Designing a minibinder for a charged surface on ribonuclease VapC

A surface rich in charged and polar side chains poses an awkward problem: a binder must displace water from groups that are already well solvated, then offer them suitable partners. This site on ribonuclease VapC, from Acidobacteriota, mixes acids, bases and amides with a few nonpolar residues, spread over helices and loops. Every structure described here, and every gain, loss or lack of change, was estimated by computation rather than measured.

Target sequence: MKSSLFPDVNVWLALTHNRHIHHRIAAEWFQQSDGPLFFCRFTQLGLLRLLTNEQVMGVDVLGQRAAWQAYHRWFQDERIEFHREPESPEFEQRFQELSSKASPSPKLWADAYIAAFAKTAGMTLVTFDRAFQAMTSVRATVLSADGPS

Starting binder, 72 residues: DELARYAEEILRLAREPDGEFKVDRYARRIRREYRARGDDAREAAVAAFFARVYRYLVIDNDFAGLEAFLRQ

Predicted complex (target, then binder):
């Protein structure tokens, strides 16, 4: 049975940037995947920002048009689709629940959004970050040197 | 002889603009055809072959290695 897969921004970056430290791990997983894989607006924006960030890309940093071209090239792969943000009220409720902490956590916003998106759309989140496995309401595949878990 | 046919098409596609995406699409079509026929053993064999092609072309960016592999 095919799972609908939802890679986070860093997985898309690792796939797109062939000198990324995790490129091999991401590419091997991607080649073996059969299910549809989804961008959303958040991951599209995230990828474009990172591809144009010299601190992230170094000498491989892209101009604005080249970043768009790199993003659009992905859609030559018939498995790759774009998913609009879920319109149900449950999406915001889940986002709020997953981002609720007593202390300030500015890095949590992106993670909570992506997890809420994946949960509400019925997709499996794909990430390098093991912290998502502790999120009880989200299915996650964590990519590592030892293969997906 | 089937692998020879695939090798010729792979080399042709890999030289085109965005060749890595075209090669991957071709490989996935072939695998779907074997799955549709229920030929699991042959599907597994071609999947292994295409995984090696993908490693040369996409992971290693090694076209010369790809050519050498496909000629054996």
């Amino acid at each position: 049975m095919k799972s609908s897969l939802f890679p986070d921004v860093n997985v898309w970056l690792a796939l797109t940037h062939n000198r990324h430290i995790h490129h091999r791990i991401a590419a091997e997983w991607f080649q073996q995947s059969d299910g549809p894989l989804f961008f959303c607006r958040f991951t599209q924006l995230g990828l474009l920002r990172l591809l144009t960030n010299e601190q992230v890309m170094g000498v491989d940093v892209l101009g604005q048009r080249a970043a768009w071209q790199a993003y659009h090239r992905w859609f030559q792969d018939e498995r790759i689709e774009f998913h609009r943000e879920p319109e149900s009220p449950e999406f915001e409720q889940r986002f709020q629940e997953l981002s609720s902490k007593a202390s300030p956590s500015p890095k949590l916003w992106a993670d909570a959004y992506i997890a809420a998106f994946a949960k509400t759309a019925g997709m499996t989140l794909v990430t390098f970050d093991r912290a998502f496995q502790a999120m009880t309401s989200v299915r996650a595949t964590v990519l590592s040197a030892d293969g997906p878990s | 002889d089937e692998l020879a046919r695939y090798a010729e098409e792979i080399l042709r596609l890999a030289r085109e603009p965005d060749g890595e995406f075209k090669v991957d699409r071709y490989a996935r079509r072939i695998r779907r055809e074997y799955r549709a026929r229920g030929d699991d053993a042959r599907e597994a064999a071609v999947a292994a072959f295409f995984a090696r092609v993908y490693r040369y072309l996409v992971i290693d960016n090694d076209f010369a290695g790809l050519e050498a592999f496909l000629r054996q």

In the starting model, the binder's loop residue D18 and its second helix, including E20, F21 and R25, faced the target's R73 to R79 stretch. Its third helix laid Y54, R55, V58 and I59 along the target helix running from H23 to Q31. Each variant was built on the current lead and compared with it.

The first variant, R25N+F50H, was predicted to improve binding greatly and became the current lead. Binder R25 had hydrogen-bonded to the backbone of target Q76; the shorter asparagine kept that bond, added another to the backbone of target E78, and packed against E78. In the third helix, F50 had only grazed target Q31, whereas histidine hydrogen-bonded to it. Binder F21 also gained contact with target D77, although binder V58 lost its backbone hydrogen bond to target H23. Both substitutions plausibly supplied better polar partners, but their contributions could not be separated.

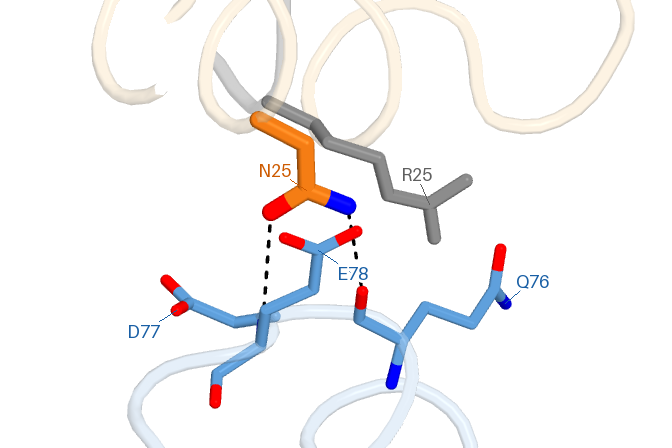
R25N beside target Q76, D77 and E78, with the old side chain gray, the new one orange and target residues blue. Dashes in these pictures mark polar contacts in a single prediction; only those that persist from model to model count as bonds in the text.

D18L+Y54F was far inferior by the score. Leucine still packed against target R73 and Q76, but could not reproduce the aspartate's salt bridge to R73 or hydrogen bond to Q76. Binder E20 lost its own bridge to R73, and binder I59 its contact with target A27. Since F54 packed on target A27 and Q31 just as tyrosine had, the lost polar pairings were the likelier cause.

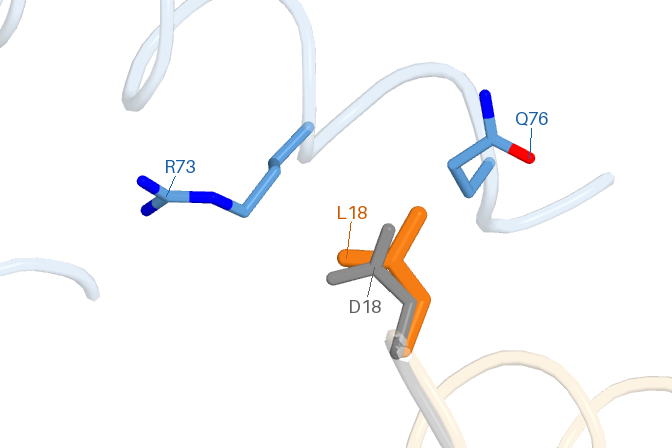
D18L with target R73 and Q76.

Y26I+N61R was predicted to improve binding and was carried forward. Neither residue at binder position 26, in the second helix, contacted the target steadily, and both at loop position 61 merely brushed target N18. Binder H50 gained packing against target Q31, while salt bridges from binder D24 to target R79 and binder R32 to target E78 disappeared. These contacts did not clearly explain the gain.

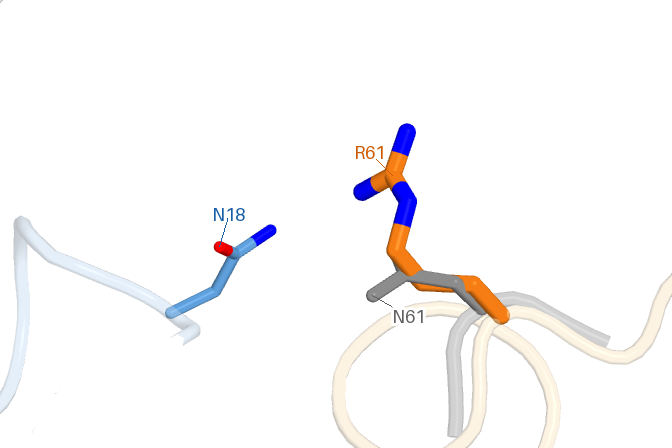
N61R with target N18.

R32E+A51V was predicted to impair binding severely. The binder adopted a different pose, in which its previously unengaged position 32 formed a salt bridge with target R19. Binder position 51 moved from the edge of target Q31 to glancing contact with target I21 and A145. The new salt bridge thus belonged to a different, less favored arrangement.

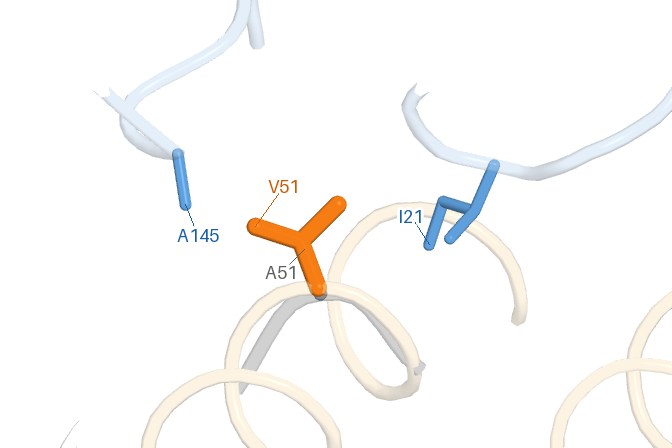
A51V with target I21 and A145, the old binder laid onto the new pose.

N25L+A51D also fell far below the current lead by the score, and no reliable placement of the binder emerged. Leucine resembles asparagine in size but lacks the amide that had bonded to the backbone of target Q76 and E78. Aspartate also introduced a charge beside target Q31, where alanine had made only faint contact. Either could have been responsible.

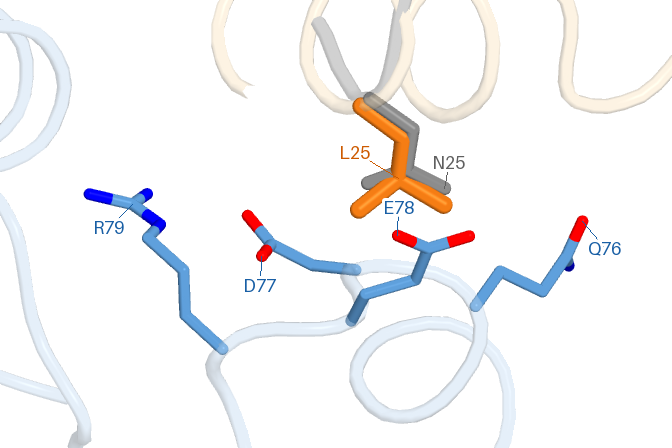
N25L with target Q76, D77, E78 and R79, the variant laid onto the earlier design's pose.

With N25D+R61A, binding was predicted to be greatly impaired, and the pose was again uncertain. Aspartate has nearly the shape of asparagine, but replaces its hydrogen-bond donor with a negative charge, probably a poor match near target D77 and E78. Binder R61 had only skimmed target N18, making position 25 the stronger suspect.

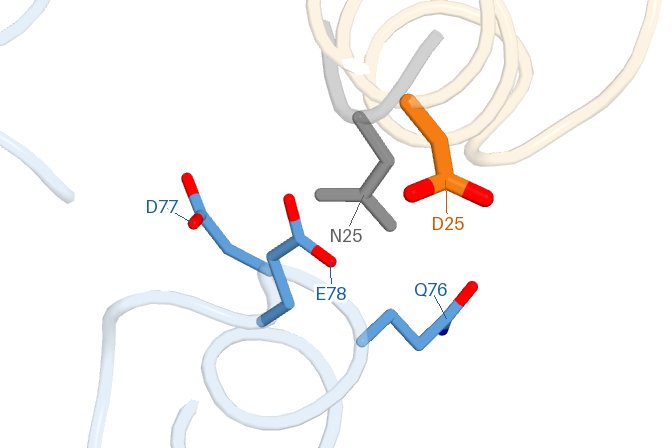
N25D with target Q76, D77 and E78.

N25S+R35Q+I59L was much inferior by the score. Serine hydrogen-bonded to target E78 but lost the asparagine's packing and its bond to target Q76. Glutamine at binder position 35 removed a like-charge encounter with target K2. Binder L59 packed on target R24 and E28, where isoleucine had used R24 and A27, and made a backbone hydrogen bond to R24; binder Y54 gained a bond to the A27 backbone. These additions apparently did not offset the losses.

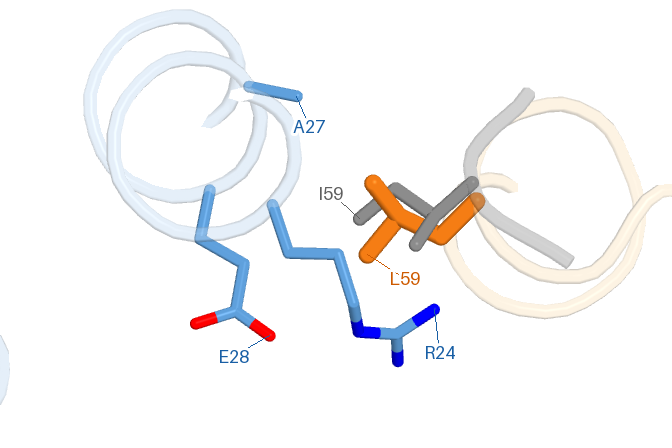
I59L with target R24, A27 and E28.

R28E+Y54D+R61Q was predicted to impair binding sharply and left the pose unresolved. Binder R28 had hydrogen-bonded to the backbone of target Q31 and packed on target R79 despite their like charges. Reversing its charge might have suited R79, but would also have put an acid near target D77. Y54D removed the ring covering target A27 and Q31, while R61Q altered only a marginal contact with target N18.

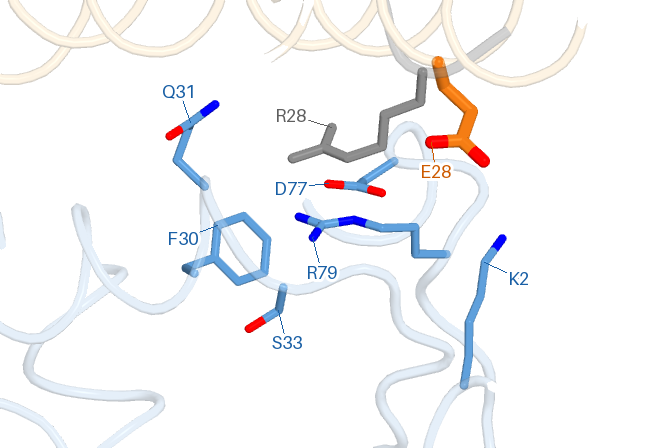
R28E with target K2, F30, Q31, S33, D77 and R79, the variant laid onto the earlier design's pose.

For F21R+R28M, the score was far inferior, with no dependable pose. Binder F21 had nestled against target R73, W74, Q76 and D77. Arginine there would have exchanged a nonpolar ring for a positive charge next to R73. Methionine at binder position 28 kept a long side chain but gave up arginine's hydrogen-bond donors.

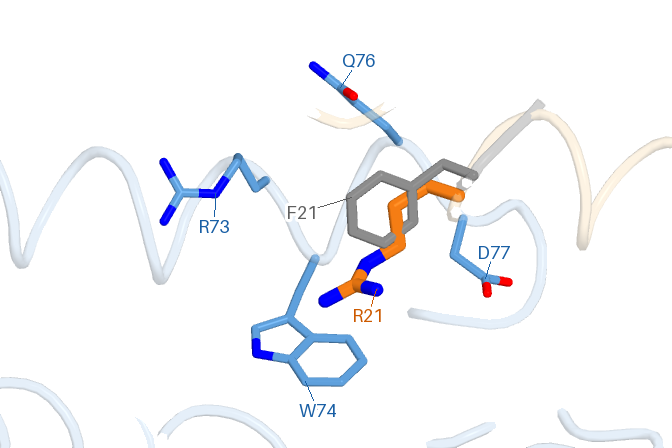
F21R with target R73, W74, Q76 and D77.

N25Y+R28Q+R31Y was likewise predicted to impair binding heavily, and the binder could not be placed with confidence. Tyrosine was perhaps ill shaped for the backbone bonds that binder N25 had made, and glutamine lacked the reach and charge of binder R28. Binder R31 had been only loosely near target D34. No single cause could be identified.

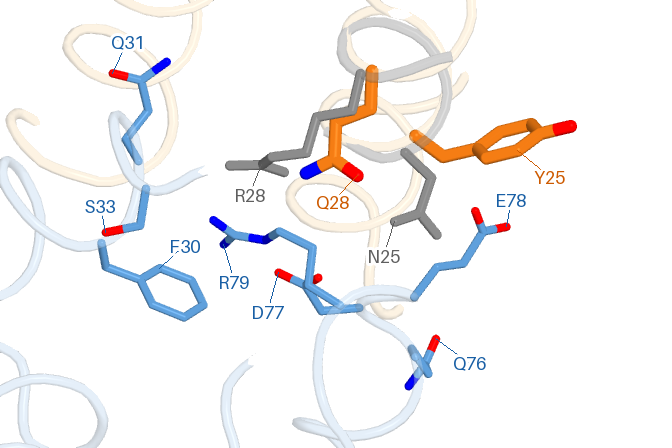
R28Q and N25Y with target F30, Q31, S33, Q76, D77, E78 and R79, the variant laid onto the earlier design's pose.

D24G+D40P+R61Q was superior by the score and became the current lead. Glycine removed a binder carboxylate that had sat close to target D77. Binder R28 now formed a salt bridge with D77 and gave up its bond to the target Q31 backbone, suggesting that relieving the repulsion favored this pairing. Binder Q61 packed on target N18, and binder V58 regained its bond to target H23. Position 40, in the binder's third helix, had no steady target contact before or after. The individual substitutions remained untested.

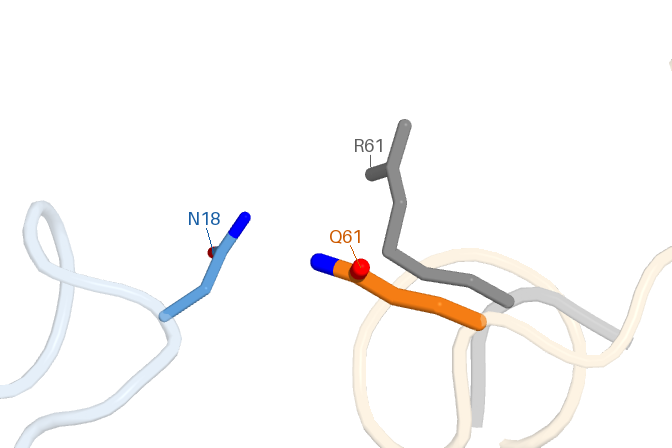
R61Q with target N18.

L3F+A41R was predicted to impair binding. These positions, in the binder's first and third helices, made no lasting contact with the target in either form. Binder V58 lost its bond to target H23, but the contacts otherwise offered little explanation.

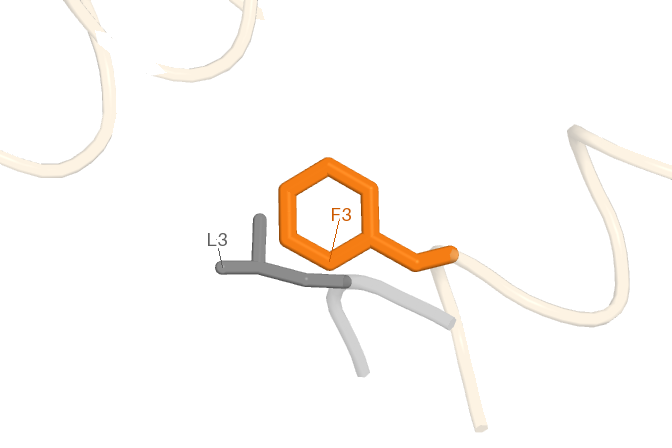
L3F, with no target residue close enough to be drawn.

R29K+R55H+I59F was inferior by the score. Binder R55 had formed a salt bridge with target E28, whereas the shorter, mostly neutral histidine only grazed target R24. Binder F59 retained isoleucine's packing on target R24, A27 and E28, and binder position 29 stayed unengaged. The lost bridge was a plausible cause, though the V58 bond to target H23 also vanished.

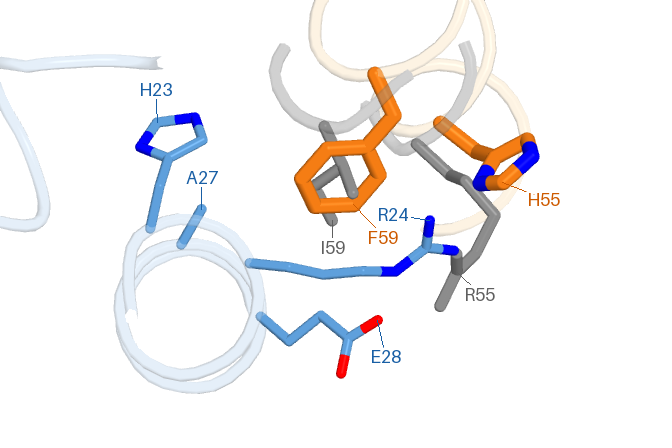
I59F and R55H with target H23, R24, A27 and E28.

F21L+R28W+R55Y was predicted to impair binding drastically, yielding no trustworthy pose. It shrank the binder side chain resting on target W74 and replaced the two arginines that had paired with target D77 and E28. Neutral aromatic rings could not supply those salt bridges, so both contact patches probably suffered.

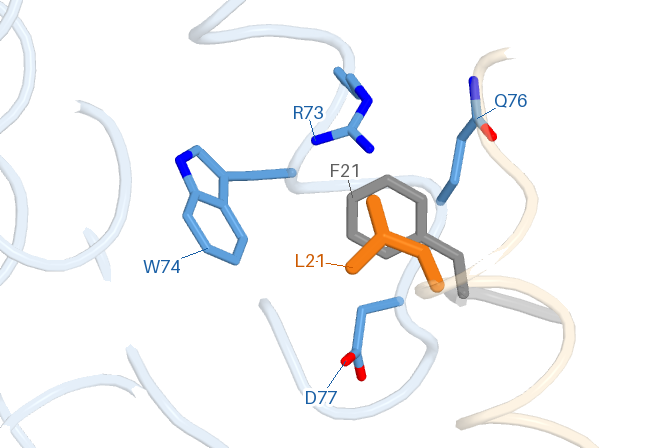
F21L with target R73, W74, Q76 and D77.

D1S+L3F left the score essentially unchanged and was not adopted. Both positions, at the binder's N-terminus, remained clear of steady target contact. The V58 bond to target H23 disappeared here too, so it seemed dispensable. The result also pointed tentatively to A41R as the liability in the earlier L3F pairing.

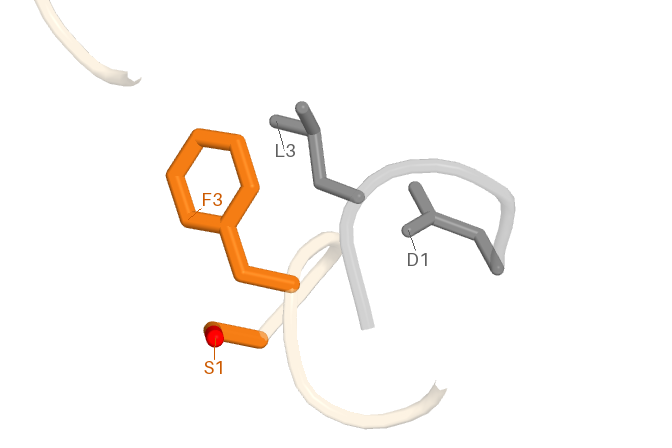
D1S and L3F, the old binder laid onto the new pose, with no target residue close enough to be drawn.

D18G+F21L+Y54L was far inferior by the score. Glycine forfeited the aspartate's salt bridge to target R73 and hydrogen bond to target Q76. Binder L21 kept all of phenylalanine's partners and added target F30, and binder K22 gained packing on Q76. However, binder L54 held only target Q31, both it and binder I59 lost target A27, and the V58 bond was absent. As with D18L, extra nonpolar contact apparently could not replace the polar pairings, although thinner coverage of A27 may also have mattered.

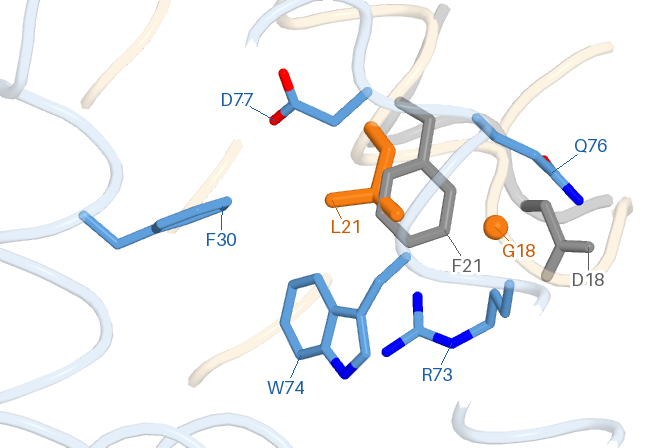
F21L and D18G with target F30, R73, W74, Q76 and D77.

The best design overall was the lead produced by D24G+D40P+R61Q. Relative to the start, it carried D24G+R25N+Y26I+D40P+F50H+N61Q, was far superior by the score, and had a confidently predicted interface.

Final binder: DELARYAEEILRLAREPDGEFKVGNIARRIRREYRARGDPAREAAVAAFHARVYRYLVIDQDFAGLEAFLRQ

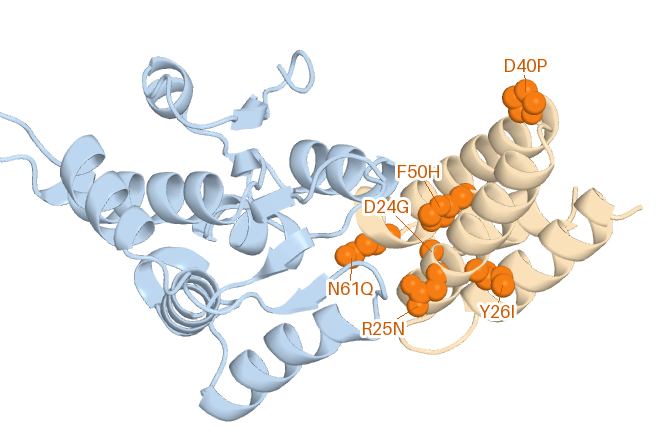
The whole final complex, with the target pale blue, the binder pale orange and side chains that differ from the start as orange spheres.

The predictions favored a binder with closely matched polar groups around two packed patches. At the first, they favored acids at binder positions 18 and 20 for target R73, phenylalanine at 21 against target W74 and its neighbors, asparagine at 25 for the backbone of target Q76 and E78, and arginine at 28 for target D77. At the second, they favored histidine at binder position 50 for target Q31, tyrosine at 54 over target A27 and Q31, arginine at 55 for target E28, and isoleucine at 59 along the same target helix, with glutamine at 61 against target N18. Because substitutions always came in groups, these preferences remain inferences. The models argued against placing binder acids near target D77, trading paired polar groups for hydrophobic ones, and shrinking the side chain that covered target A27.